Designing a helical minibinder against YceD

The starting design was a 75-residue, three-helix minibinder modelled against the large ribosomal RNA subunit accumulation protein YceD from Gammaproteobacteria. All structures and binding effects described here were computed, and none was measured.

Target sequence, possibly a single domain of the protein: MQKVKIPLSIAPAKAALKRMTYDGIIVKGELSRLSEVAELLDDHVNVSIECGIDSQNLVVIQGTATASLELTCQRCGNGLNQDVKSEFVYTPIRDAAEESEDPIPEAYEEIELNEFGEINLVHLVEDELMLALPIVAMHEPEECSLTDKDMTFGELAPEATEEEKPNPFDVLKKLKT

Starting binder sequence: GEEEEKEKIMAEIMEKFPHSRRMKKIQELLEVLEELRRIMPTYPNNPVYQEQYEQNRKIVELLLERLIERYEKRQ

In silico complex, binder last:
Amino acid sequence: MQKVKIPLSIAPAKAALKRMTYDGIIVKGELSRLSEVAELLDDHVNVSIECGIDSQNLVVIQGTATASLELTCQRCGNGLNQDVKSEFVYTPIRDAAEESEDPIPEAYEEIELNEFGEINLVHLVEDELMLALPIVAMHEPEECSLTDKDMTFGELAPEATEEEKPNPFDVLKKLKT
Amino acid sequence: GEEEEKEKIMAEIMEKFPHSRRMKKIQELLEVLEELRRIMPTYPNNPVYQEQYEQNRKIVELLLERLIERYEKRQ
Repeated sequence: MQKVKIPLSIAPAKAALKRMTYDGIIVKGELSRLSEVAELLDDHVNVSIECGIDSQNLVVIQGTATASLELTCQRCGNGLNQDVKSEFVYTPIRDAAEESEDPIPEAYEEIELNEFGEINLVHLVEDELMLALPIVAMHEPEECSLTDKDMTFGELAPEATEEEKPNPFDVLKKLKT
Repeated sequence: GEEEEKEKIMAEIMEKFPHSRRMKKIQELLEVLEELRRIMPTYPNNPVYQEQYEQNRKIVELLLERLIERYEKRQ
């Protein structure tokens, strides 16, 4: 059977009232943000989403996303195949004027609606897969192919040869100073 | 200037969303980036550290864009 694409965007309130579910894929060509930071091994990622209303009358978009990725092993620098899975629960941000009236369950993430009252599911899934990436990706010790030339550990610095990398928040960051 | 304005915005964002999964991931990645900045001068030609730095910096940048957008909608 052919795999079914999920819609790019949905109107969460309408989808929740209808108890919509979306089971399918997002094709690699639509995942430009994720592709900047990880290499997909498949031509797609898998997504399962359920929409509904919870016991507090909040609109809830919950589901899972999975992908098979090639990451870079921090120890040896070679490719490392990693299956990644994210589970998520989102609720749309309500009227900004009323944002602090009721507490939202800590497990829920808030998500912004665009000017048409919709959310972009592709961006949501990309963000979730980025959140699910390991902070440090490494092979099991016996799977690494290290050589003396590939060792990053224990080498002494030559005399000053290169300038340091800029702070990742050159424009936006003061919190680390 | 514009840089000072963005610094104020980032500080407000960090204060507003300290417990979100996105902010927690950003903070963890920032710790890794800071450690890499400390050790990379010792190993200036290590391609693994260079690759890790660039990849983590990109992830932080992409995740931050969504927080900045959310913050700006609140203005």

Binder helices 2 and 3 supplied most of the interface. On helix 2, R21 formed salt bridges with target E109 and E128, R22 paired with target D127, and K25 hydrogen-bonded to the backbone of target L131 and L133. Binder L29, I59, L62 and L63 covered a hydrophobic surface made of target V37, M130, L131 and I135. Toward the end of helix 3, binder R66, R70 and R74 paired with target D127, E110 and E99, respectively. The target's C-terminal segment, including P168, F169 and L172, lay against binder helices 1 and 2.

Each mutant carried one edit to the binder and was compared with the incumbent, the best design up to that point.

1. E3R, in helix 1, left predicted affinity about the same. The glutamate had no consistent partner, and the arginine only grazed target N167. Elsewhere, binder Y43 reached target F153 and binder R66 hydrogen-bonded to target H123, while binder Y53 left target K165. Charge seemed to matter little at this peripheral site, and the starting design remained the incumbent.

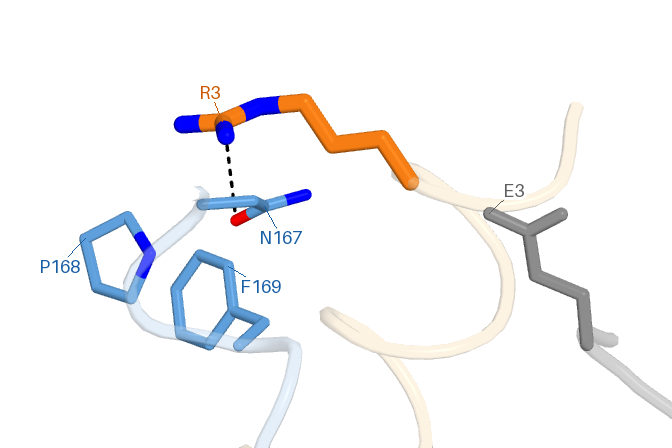
E3R near target N167, P168 and F169, with the old binder overlaid on the new pose, the old side chain in gray, the new one in orange and target residues in blue. The close-ups each come from a single predicted structure, whose polar contacts are dashed; the text counts only contacts that most of the models share.

2. E7S scored level with the incumbent and was not kept. Neither glutamate nor the smaller, neutral serine held a target contact from this helix 1 position. Binder M10 lost touch with target L172 at no evident cost.

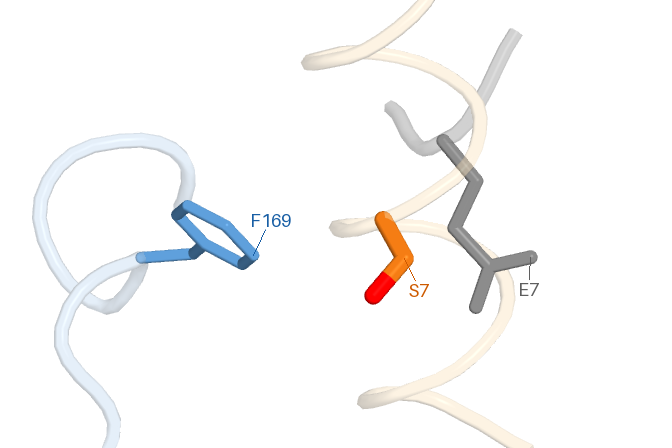
E7S and target F169, with the old binder overlaid on the new pose.

3. Q55L, in helix 3, was predicted to be tolerated, without benefit. The glutamine had hydrogen-bonded to the backbone of target V37. Leucine cannot make that side-chain bond and instead rested against the valine, plausibly an even exchange. Binder M10, E28 and Y53 also lost their packing with target L172, I135 and K165, respectively. Glutamine was retained.

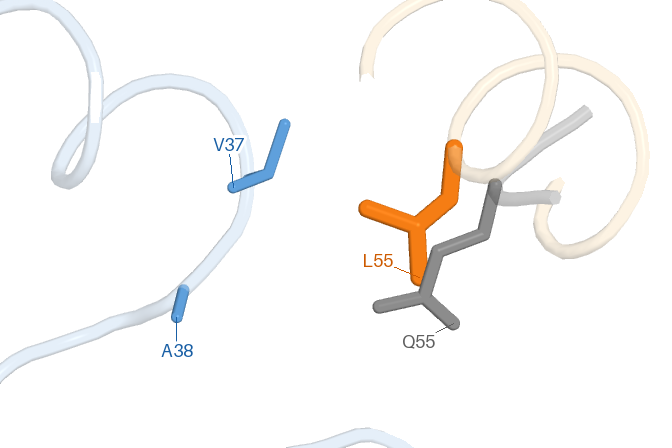
Q55L beside target V37 and A38.

4. Q55M was neither favored nor disfavored by the calculation. Methionine likewise replaced the hydrogen bond with nonpolar contact to target V37, this time with no changes elsewhere. The site appeared to accept either a polar or a hydrophobic side chain of about this size, and the incumbent stood.

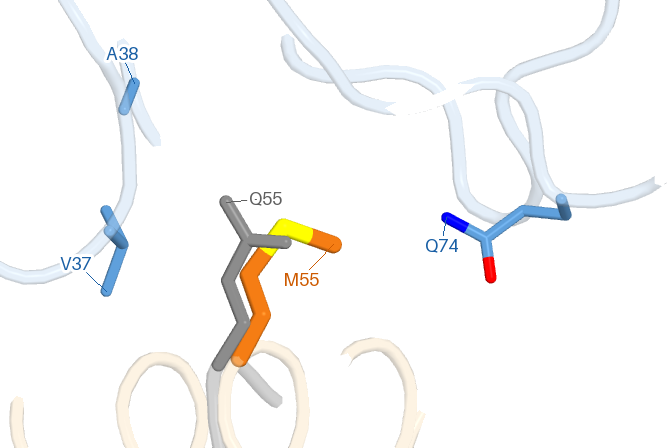
Q55M with target V37, A38 and Q74.

5. E31S made no appreciable difference in silico. This helix 2 position engaged the target neither before nor after the edit, so removing its charge broke no interface contact. The edit was dropped.

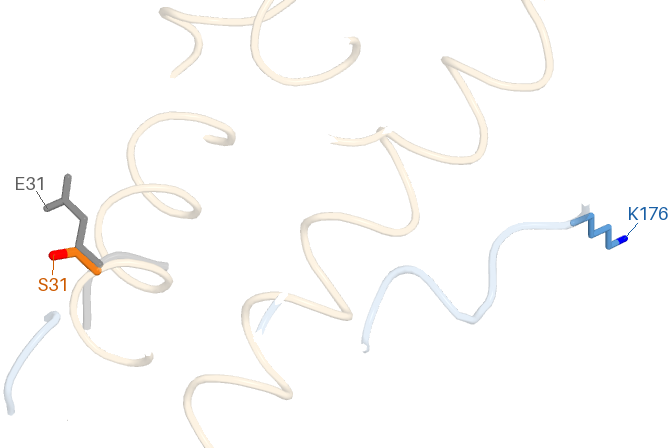
E31S shown with target K176.

6. E3D was expected to leave affinity essentially unchanged. Aspartate kept the negative charge on a shorter side chain and, like glutamate, found no lasting partner. Together with E3R, this suggested that binder position 3 contributed little, and E3 stayed.

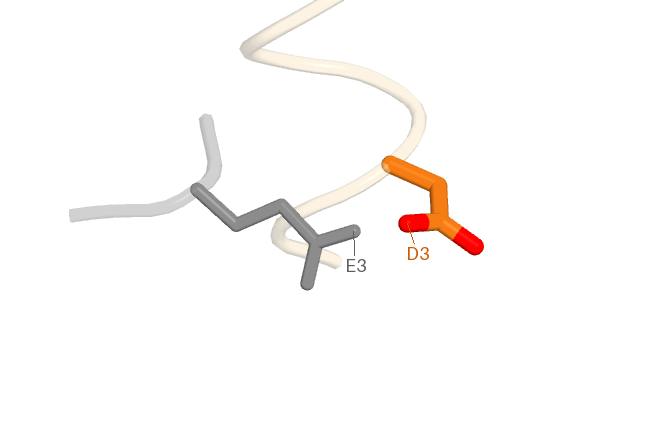
E3D with the old binder overlaid on the new pose and no target residue near enough to draw.

7. V60E, in helix 3, scored about the same as the incumbent. Neither residue made a stable target contact, yet the pose moved. Binder R22 gained a hydrogen bond to target Y90 and a salt bridge to target E109, and binder R21 met target L131. Meanwhile, binder K6 and M10 left target L172, and binder L33 left target P168. These changes may have cancelled out, and valine was kept.

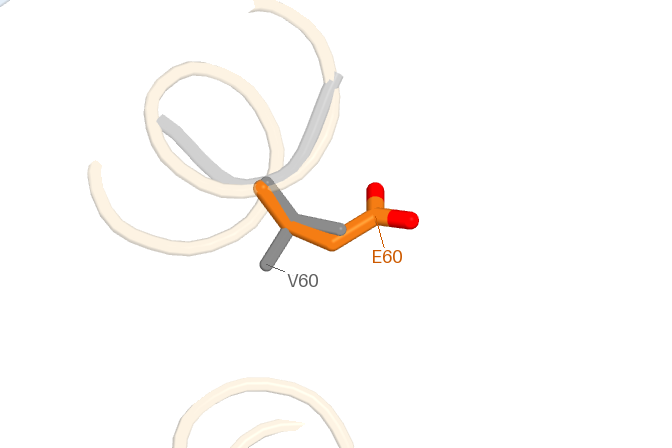
V60E with the old binder superimposed on the new pose and no target residue within drawing range.

8. E51D was predicted to be neutral. On helix 3, the glutamate had leaned against target T72, a contact the shorter aspartate did not maintain, while binder Y43 picked up target L156. The lost contact was presumably minor or compensated. The starting design was still the incumbent.

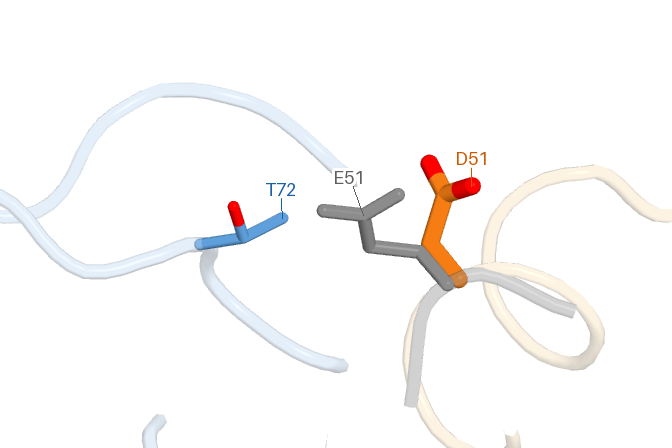
E51D beside target T72.

9. Q27M, in helix 2, outperformed the incumbent in silico. Glutamine had no regular partner, whereas methionine brushed target F169. The pose shifted: binder E5 formed a salt bridge with target K173, and binder I9 settled against target L172 and K173. Binder K6 and M10 released target L172, and binder Y53 lost its hydrogen bond to the backbone of target P166. A flexible nonpolar side chain may have suited the target's partly hydrophobic C-terminal helix, although so light a contact hardly explained the gain alone. This mutant became the incumbent.

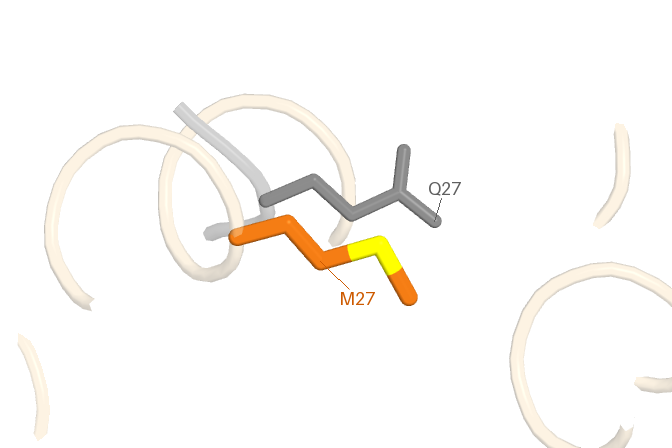
Q27M, with no target residue close enough to be drawn.

10. Q75L, at the binder's C terminus, was expected to reduce affinity. The glutamine had made glancing contact with target T177, and leucine had no steady partner. Binder I13 and Y71 also lost target L175, and binder M40 lost target K165. Looser contact with the target's C-terminal segment may have been responsible, though the local change did not make the cause clear. The edit was rejected.

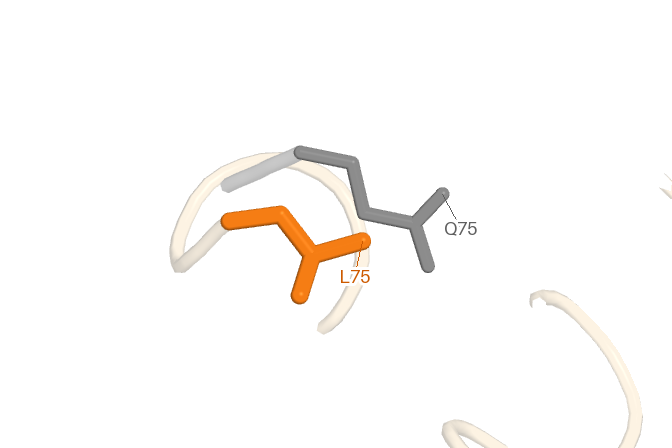
Q75L with the old binder overlaid on the new pose and no target residue close enough to show.

11. V32N, in helix 2, scored on a par with the incumbent. Valine had only skimmed target I135. Asparagine lay more fully against it, and binder N56 gained a hydrogen bond to the same residue's backbone. The cost of partly burying a polar amide may have offset the added contact, and the edit was not carried forward.

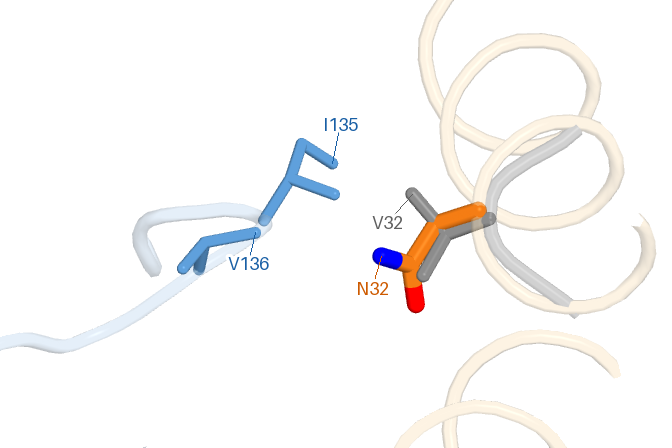
V32N next to target I135 and V136.

12. R70L, late in helix 3, was predicted to be advantageous. In the incumbent, the arginine had lain against target E112 and formed a salt bridge with it. Leucine gave up the charge pair but nestled among target I93, E110, I111 and E112. Despite its acidic residues, this patch offers isoleucines and the aliphatic stems of glutamates, which probably suited a compact hydrophobe better than a flexible arginine. The pose also shifted, bringing binder E7 and A11 onto target F169 and binder M10 onto target L172, while binder E5, K6 and I9 lost contacts with target K173, F169 and L172, respectively. Q27M/R70L became the incumbent.

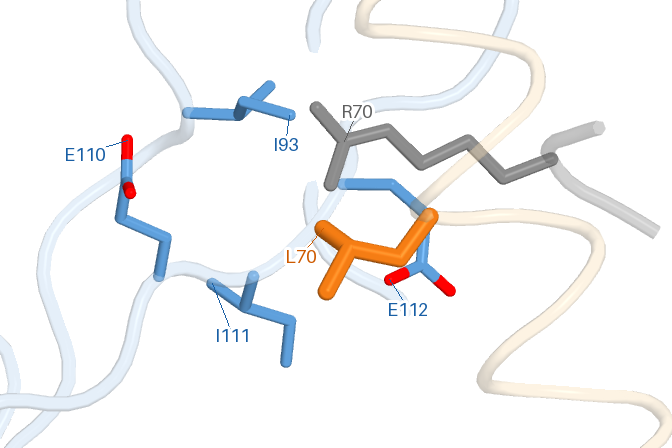
R70L among target I93, E110, I111 and E112, with the old binder overlaid on the new pose.

13. L63N, in helix 3, scored far below the incumbent. Leucine had pressed against target D127 and M130, whereas asparagine made only faint contact with target L131. In the altered pose, binder F17, R22 and K58 lost their packing with target E110, D127 and E36, respectively. New contacts from binder R22 to target Y90 and E109, and from binder E28 to target I135, did not make up the difference. The likely explanation was that a small polar amide could not replace a hydrophobic anchor in the middle of the interface. Leucine stayed.

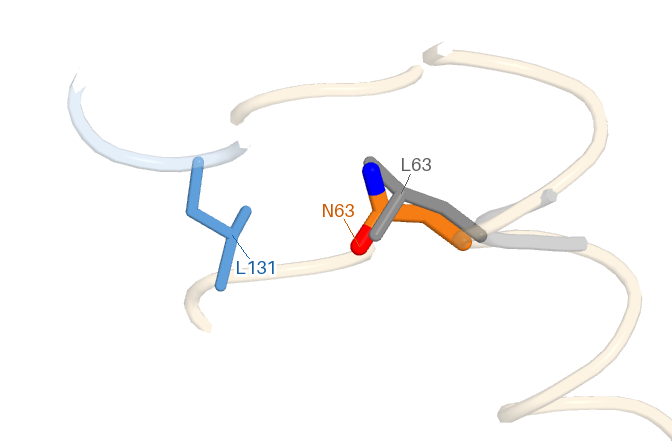
L63N and target L131, with the old binder superimposed on the new pose.

14. R74K, at the end of helix 3, was predicted to be tolerated but brought no gain. Lysine preserved the contact with target I93 and the salt bridge with target E110, but not arginine's salt bridge to target E99 or its hydrogen bond to the backbone of target R94. The pose moved too, rearranging contacts along the target's C-terminal helix. A positive charge on a long aliphatic stem seemed sufficient here, and the incumbent was unchanged.

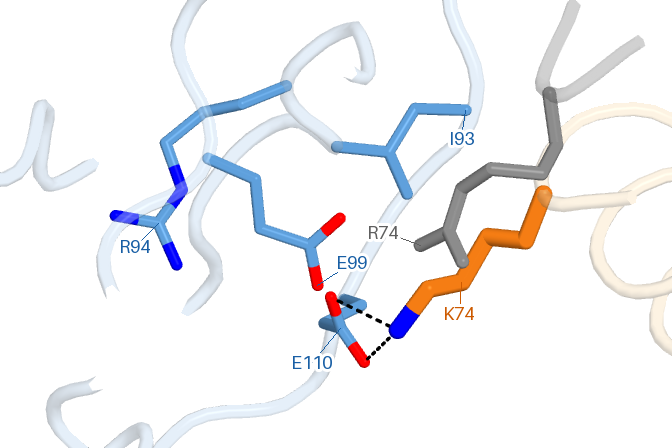
R74K with target I93, R94, E99 and E110.

15. E35S performed like the incumbent in silico. Neither side chain at this helix 2 position held on to the target, consistent with the lack of effect, and the edit was not adopted.

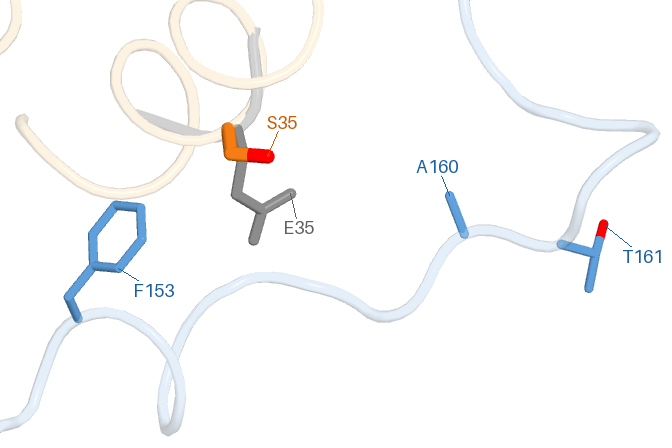
E35S shown with target F153, A160 and T161.

The best design overall was Q27M/R70L, which scored above the starting design and had a confidently predicted interface.

Final binder sequence: GEEEEKEKIMAEIMEKFPHSRRMKKIMELLEVLEELRRIMPTYPNNPVYQEQYEQNRKIVELLLERLIELYEKRQ

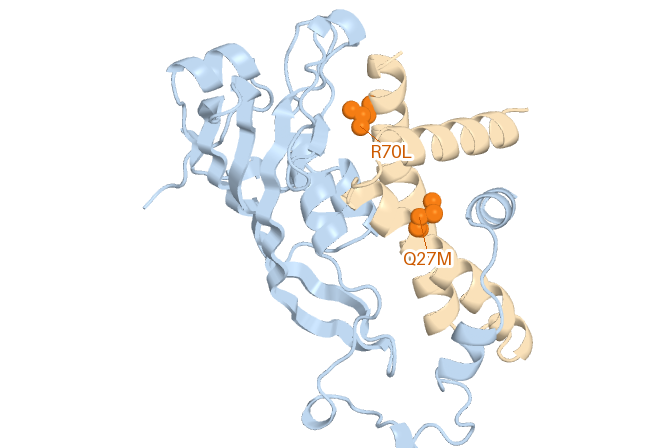
The final complex, with the target in pale blue, the binder in pale orange and the changed side chains, M27 and L70, as orange spheres.

The predictions favored a hydrophobic center flanked by basic residues. Binder I59, L62 and L63 covered target V37 and M130, with binder L29 against target I135. Of these, only position 63 was tested, and leucine was strongly preferred to asparagine. Binder R21, R22 and R66 paired with target E109, E112, D127 and E128, and binder K25 bonded to the target backbone, although their importance was inferred from contacts alone. Position 74 accepted arginine or lysine, but position 70 favored leucine over arginine despite its acidic surroundings.

Methionine was favored at binder position 27, which ended up against target P168 and, with binder M10, M14 and L30, offered a nonpolar face to the target's C-terminal helix. Contacts with that helix changed often, so their details deserve less trust. Position 55 accepted glutamine, leucine or methionine, and the edits tried at binder positions 3, 7, 31, 32, 35, 51 and 60 gained nothing. The calculations argued against leucine at the terminal position 75 and, above all, against a small polar side chain in place of L63.